Side-chain swaps in a minibinder against a Macrococcus phosphotransferase

The target is phosphoenolpyruvate–glycerone phosphotransferase from Macrococcus, possibly a single domain of it, with this sequence: MMEICVVSHSEEIAAGIQELVSQMAEGLTIKAVGGIDGEIGTSIDAITAMFDEVEDEALVFYDIGSSKMNIEMALEMNDYSQITIAHYPLVEGAFLAGVEMMLGKSKDDILESLKNNFKEKD

The starting design is a 69-residue minibinder: QNAIVEALRHMISIVKNLIDKVKAEIEAIDAGGDHSSSTRRRRRMLVNLLRKLQKFLKKLEEELEEAEQ

The target site is largely helical. It offers a hydrophobic surface that includes Met24, Phe95, Val99, Met102, Leu103 and Phe118, along with the charged residues Glu26, Glu92, Glu100 and Lys105. The binder meets it with two helices, the first using residues from His10 to Glu25 and the second residues from Arg42 to Phe56.

All structures and binding effects here are computed estimates, and none has been tested by experiment. Each trial makes one swap in the parent sequence, meaning the best design up to that point.

The first trial puts isoleucine in place of the binder's Met11, and predicted binding is about the same. Methionine reaches from the first helix to target Glu92 and Phe95, whereas the shorter, branched isoleucine makes no steady contact. That packing apparently contributes little. The parent sequence keeps methionine.

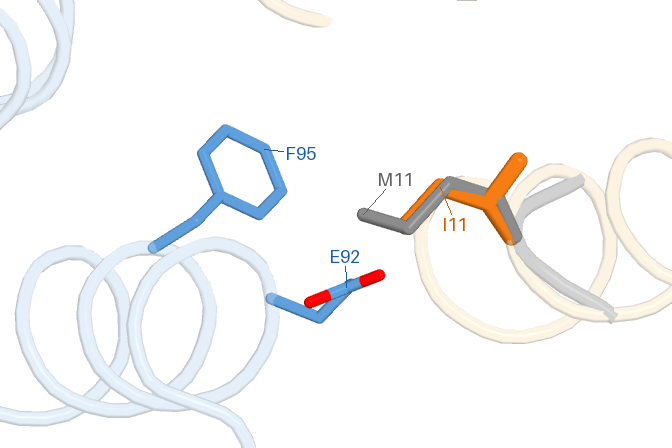
Isoleucine in place of Met11 near target Glu92 and Phe95, with the old side chain gray, the new one orange and target residues blue. Dashes in these pictures mark polar contacts in a single prediction; the discussion ignores those that don't recur across predictions.

Valine in place of Phe56, on the binder's second helix, scores level with the parent sequence. The aromatic ring rests on target Phe95, while valine lies against target Met24. One hydrophobic contact may make up for the other, and with nothing gained, phenylalanine stays.

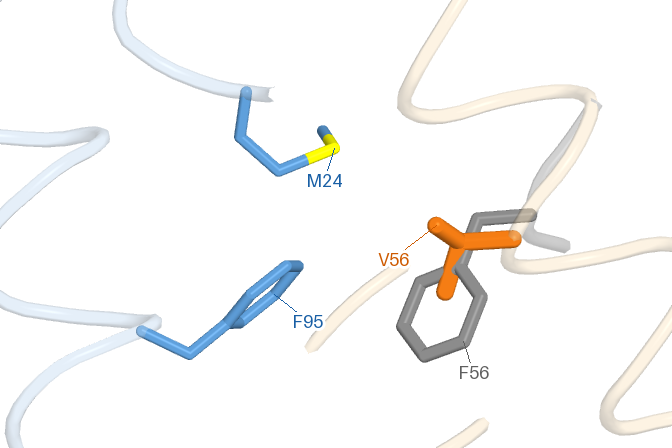
Valine in place of Phe56, with target Met24 and Phe95.

Phenylalanine in place of the first helix's Leu18 is predicted to diminish binding sharply. Leucine sits against target Phe95 and Val99, and the ring extends this to Leu96, Glu100 and Leu103. However, binder Ile14 loses its contact with target Asn117, and binder Lys21 loses both its salt bridge to Glu100 and its packing on Leu103. The larger side chain seems to make room for itself at its neighbors' expense.

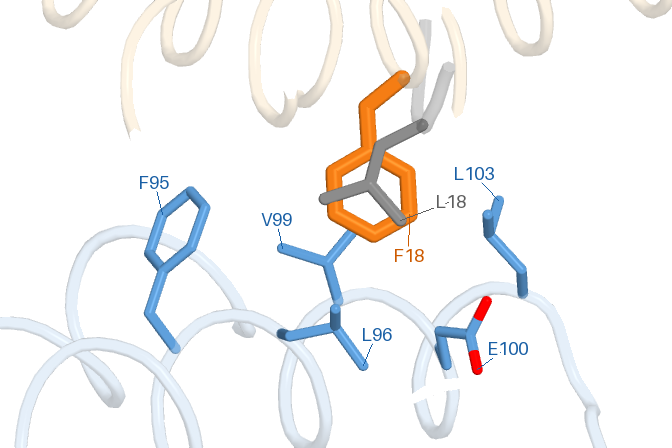
Phenylalanine in place of Leu18, with target Phe95, Leu96, Val99, Glu100 and Leu103.

With tyrosine in place of binder Leu53, the modelled interaction gets much weaker. Leucine projects from the second helix onto target Met24 and Val99. The variant has no reliable modelled placement, so its contacts cannot be read, but a large ring with a polar tip may fit poorly between these hydrophobic residues.

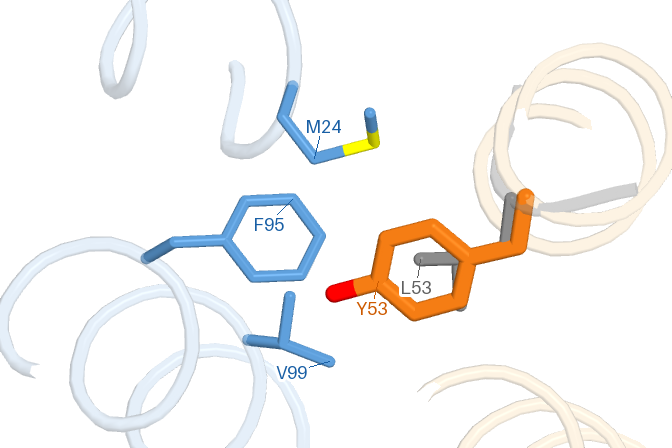
Tyrosine in place of Leu53, laid onto the earlier design's pose, with target Met24, Phe95 and Val99.

Tryptophan in place of binder Met11 leaves predicted binding essentially unchanged. Like methionine, it touches target Glu92 and Phe95, although binder Ile14 loses contact with Asn117. This position appears to have room for bulk without rewarding it, and the swap is not kept.

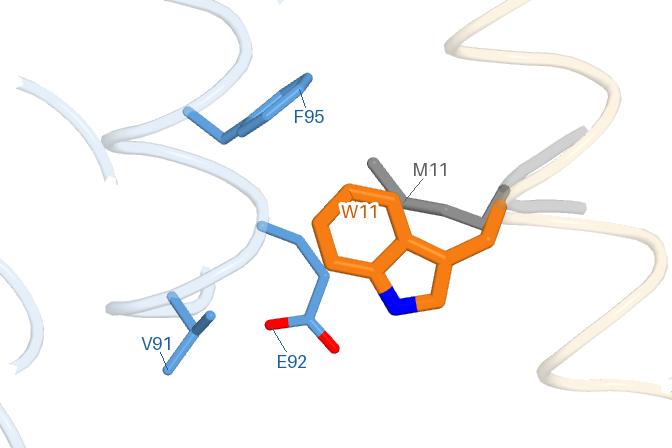
Tryptophan in place of Met11, with target Val91, Glu92 and Phe95.

The next swap, phenylalanine in place of binder Leu49, is computed to be highly unfavorable. Leu49 lies one helical turn from Leu53 and shares its target partners, Met24 and Val99. No dependable bound arrangement emerges for the variant. Since phenylalanine is also hydrophobic, size or shape is the likely difficulty.

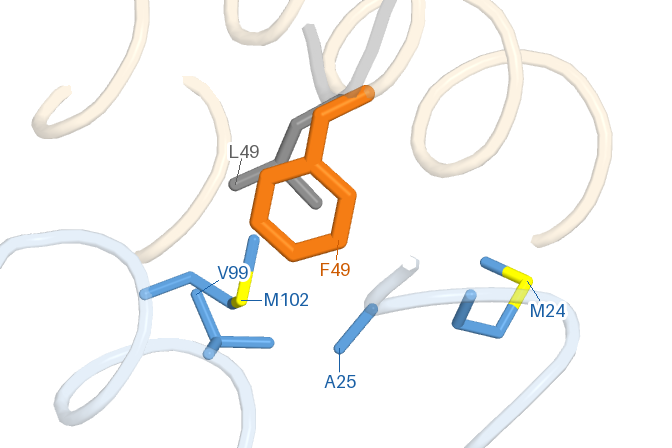
Phenylalanine in place of Leu49, with target Met24, Ala25, Val99 and Met102.

Glutamine in place of Glu25, on the binder's first helix, is predicted to boost binding. Glutamate only leans on target Leu103. Glutamine keeps that contact and adds a hydrogen bond to the Leu103 backbone, while binder Lys21 stops touching Leu103. An amide can donate a hydrogen bond, which a charged carboxylate cannot, and losing a charge beside a hydrophobic residue may also help. The parent sequence now carries Gln25.

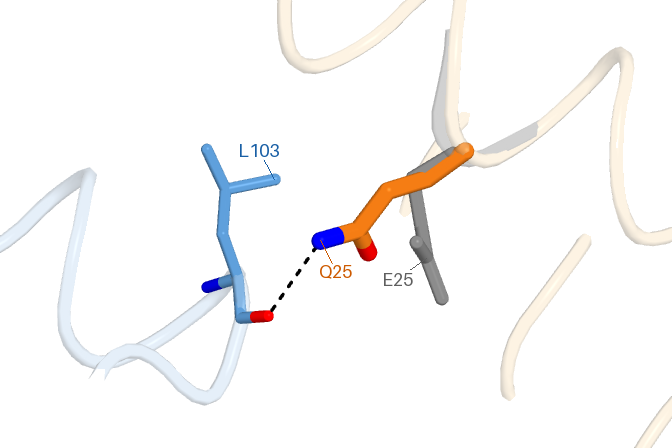
Glutamine in place of Glu25, with target Leu103.

Alanine in place of binder Lys52 scores far below this new parent sequence. From the second helix, lysine hydrogen-bonds to the backbone of target Gln23, lies along Met24 and forms a salt bridge with Glu26. Alanine keeps only the Met24 contact. Binder Leu18 picks up target Phe95, but this apparently cannot offset the lost polar bonds.

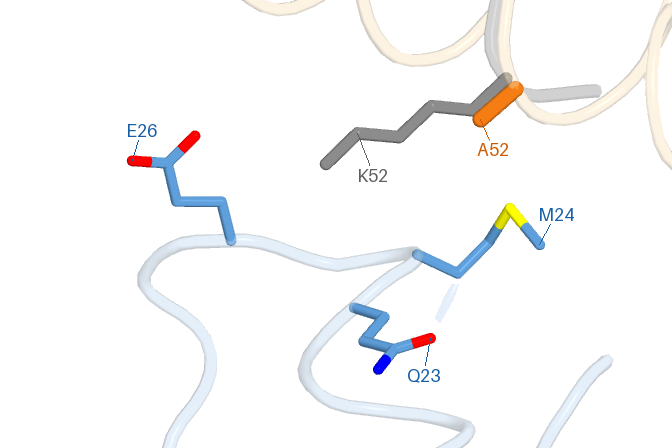
Alanine in place of Lys52, with target Gln23, Met24 and Glu26.

Putting alanine in place of binder Leu18 makes the modelled interaction much weaker. In the current parent sequence, leucine rests on target Val99 and Glu100. Alanine hardly reaches Val99, though binder Leu53 gains contact with Phe95. Together with the phenylalanine result, this suggests a space that suits a medium-sized side chain.

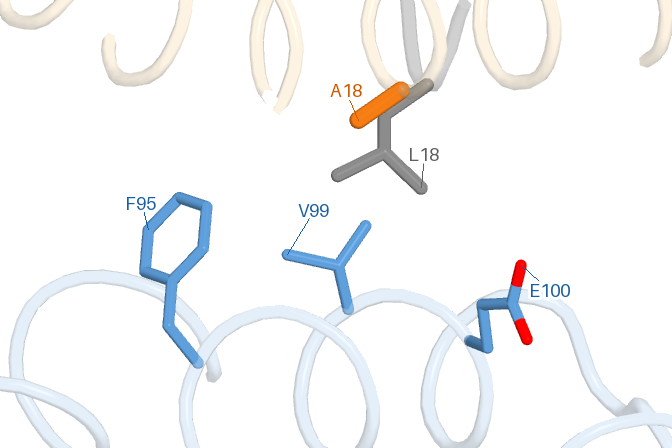
Alanine in place of Leu18, with target Phe95, Val99 and Glu100.

Tryptophan in place of binder Lys52 is computed to be strongly unfavorable. Its ring covers target Leu20, Met24 and Phe95, but the bonds to Gln23 and Glu26 disappear. Binder Leu18 and Leu53 both gain Phe95, while Leu53 leaves Met24 and binder Arg42 loses its hydrogen bond to the Leu103 backbone. Extra hydrophobic contact seems a poor substitute for lysine's charged tip.

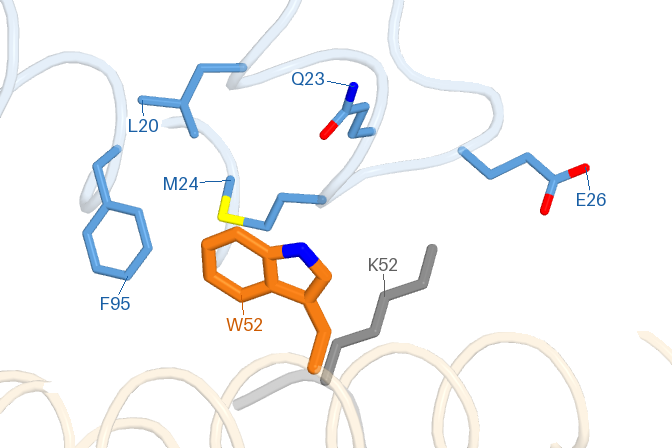
Tryptophan in place of Lys52, with target Leu20, Gln23, Met24, Glu26 and Phe95.

For aspartate in place of binder Leu53, the prediction is a steep fall in binding. Leucine's packing on target Met24 and Val99 gives way to a complex too uncertain to interpret. Burying a short, charged side chain there would probably be costly. Both this and the tyrosine result fit a need for a compact, nonpolar residue.

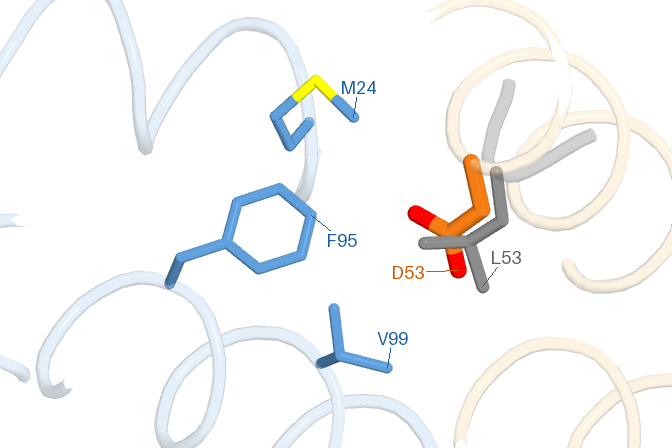
Aspartate in place of Leu53, with target Met24, Phe95 and Val99.

Isoleucine in place of binder Met11, now tried alongside Gln25, scores about even with the parent sequence. Methionine here touches only target Phe95, and isoleucine again has no consistent partner. The position still looks tolerant, and Met11 remains.

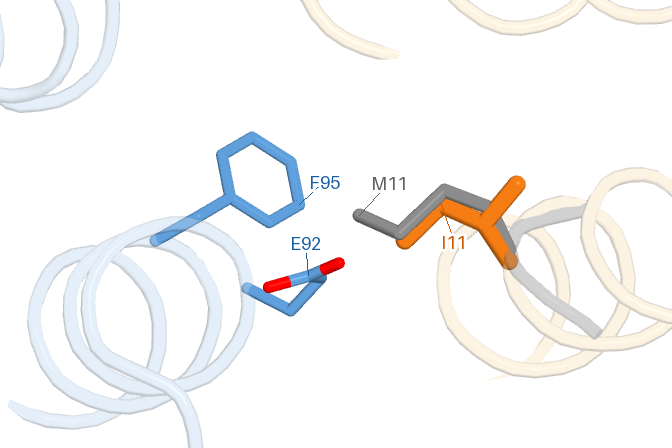
Isoleucine in place of Met11, with target Glu92 and Phe95.

With glutamate in place of Lys21 on the binder's first helix, the modelled interaction gets stronger. Lysine forms a salt bridge with target Glu100. Glutamate forms one with target Lys105 instead, while sitting close to the like charge of Glu100. Either charge thus finds both a partner and a possible source of repulsion nearby, and the result suggests that Lys105 is the more valuable partner. Glu21 joins Gln25 in the parent sequence.

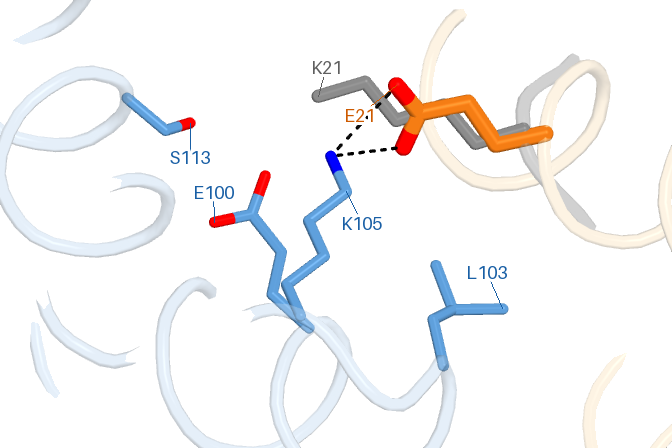
Glutamate in place of Lys21, with target Glu100, Leu103, Lys105 and Ser113.

Arginine in place of the binder's Glu21 is predicted to diminish binding greatly. It restores the salt bridge to target Glu100, but gives up the one to Lys105 and sets a positive charge beside that lysine. Binder Arg42 also loses its bond to the Leu103 backbone. Both basic residues tried here score below glutamate, which supports a preference for negative charge.

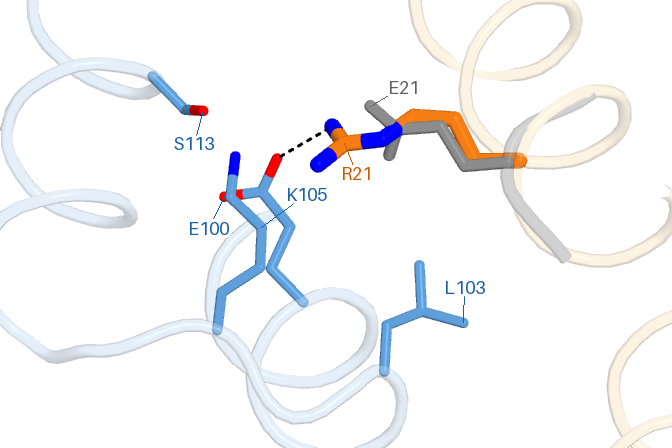
Arginine in place of Glu21, with target Glu100, Leu103, Lys105 and Ser113.

Serine in place of binder Lys52 is computed to be unfavorable. It only grazes target Gln23 and Met24, and appears too short to reproduce lysine's bonds to Gln23 and Glu26. Binder Asn48 loses a hydrogen bond that it makes to target Glu26 in this parent sequence, and binder Leu49 comes off Met24. New contacts from binder Met11 to Glu92, and from Leu18 and Leu53 to Phe95, do not seem to compensate.

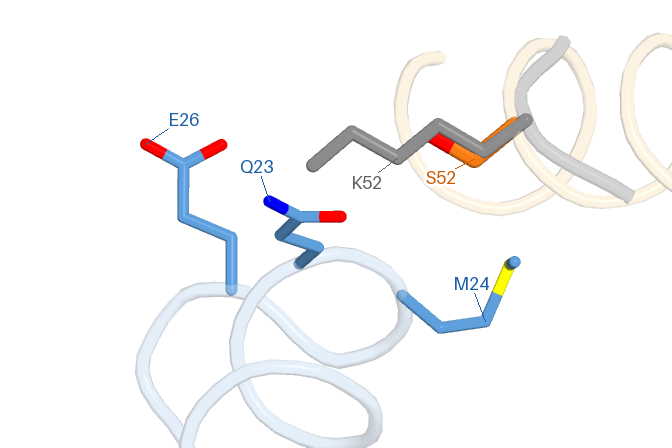
Serine in place of Lys52, with target Gln23, Met24 and Glu26.

Tyrosine in place of Arg42, on the binder's second helix, scores below the parent sequence. Arginine hydrogen-bonds to the backbone of target Met102 and Leu103, while tyrosine holds only Met102. Backbone carbonyls are exposed where a target helix ends, and arginine's broad, positive tip is probably better suited to spanning them than a single hydroxyl.

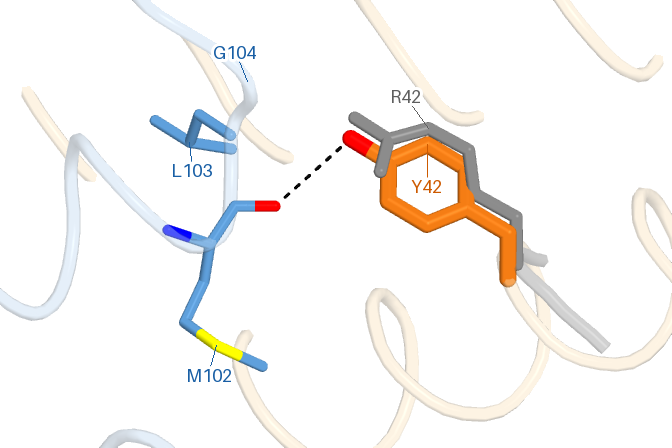
Tyrosine in place of Arg42, with target Met102, Leu103 and Gly104.

Phenylalanine in place of binder Leu49, this time with Glu21 and Gln25 present, is predicted to diminish binding severely. Leucine still rests on target Met24 and Val99, and the variant again has no trustworthy placement. The gains on the first helix apparently do not rescue a poor fit on the second.

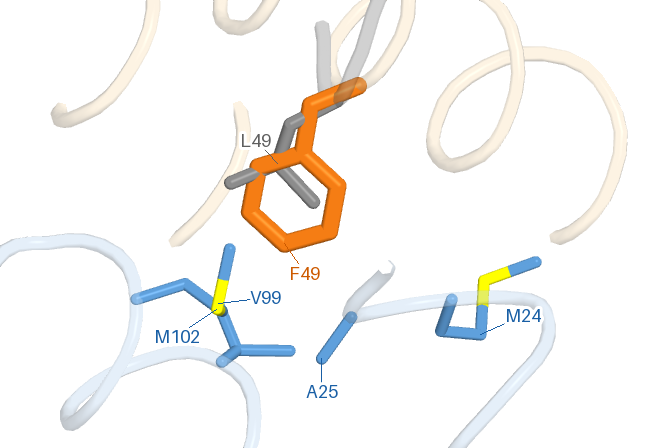
Phenylalanine in place of Leu49, with target Met24, Ala25, Val99 and Met102.

With aspartate in place of binder Gln25, the modelled interaction gets weaker. Glutamine packs against target Leu103 and bonds to its backbone, whereas aspartate scarcely touches it. Binder Asn48 also loses its bond to target Glu26. Both acidic residues score below glutamine here, consistent with a need for a hydrogen-bond donor of sufficient reach.

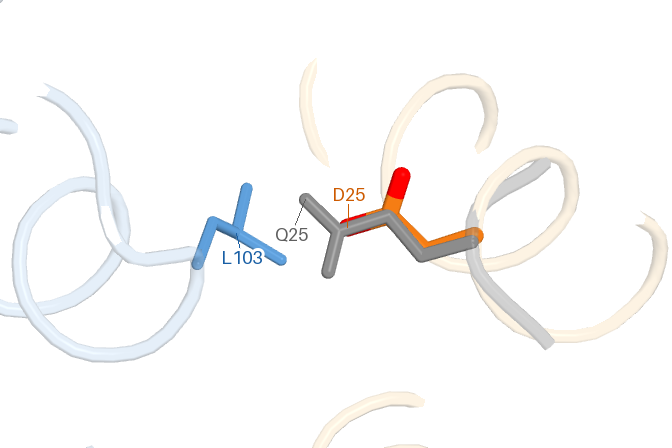
Aspartate in place of Gln25, with target Leu103.

The best design carries glutamate in place of Lys21 and glutamine in place of Glu25. It scores far above the starting design, and its interface is predicted with confidence.

Its sequence is: QNAIVEALRHMISIVKNLIDEVKAQIEAIDAGGDHSSSTRRRRRMLVNLLRKLQKFLKKLEEELEEAEQ

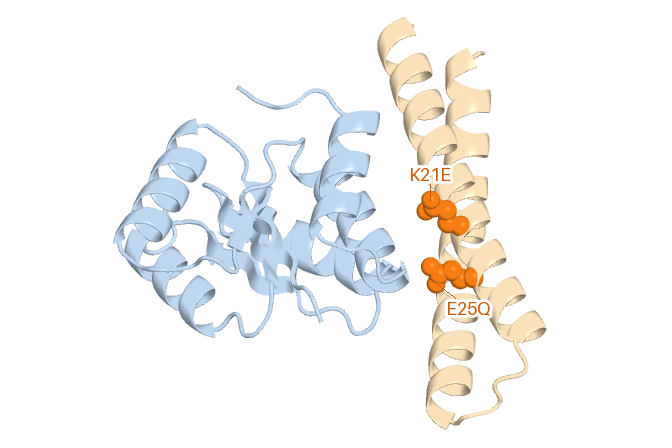
The final complex, with the target pale blue, the binder pale orange and the side chains that differ from the start as orange spheres.

Against this target, the predictions favor a closely fitted hydrophobic core on the binder: Leu18 against target Leu96 and Val99, and Leu49 and Leu53 against Met24 and Val99. Aromatic rings are disfavored at all three positions, as are alanine at 18 and aspartate at 53. Binder positions 11 and 56 tolerate the hydrophobic swaps tried, without predicted gain. The binder's His10, Ile14, Val15, Val22, Met45 and Asn48 also contact the target, but their preferences remain untested.

Around that core, the predictions favor polar side chains matched to specific partners. Binder position 52 is best served by lysine, reaching target Glu26 and the Gln23 backbone, and position 42 by arginine, spanning the backbone of Met102 and Leu103. Position 25 favors glutamine bonded to the Leu103 backbone, and position 21 favors glutamate paired with target Lys105. The choices to avoid, by these predictions, are short or aromatic residues at 52, tyrosine at 42, an acid at 25 and a positive charge at 21.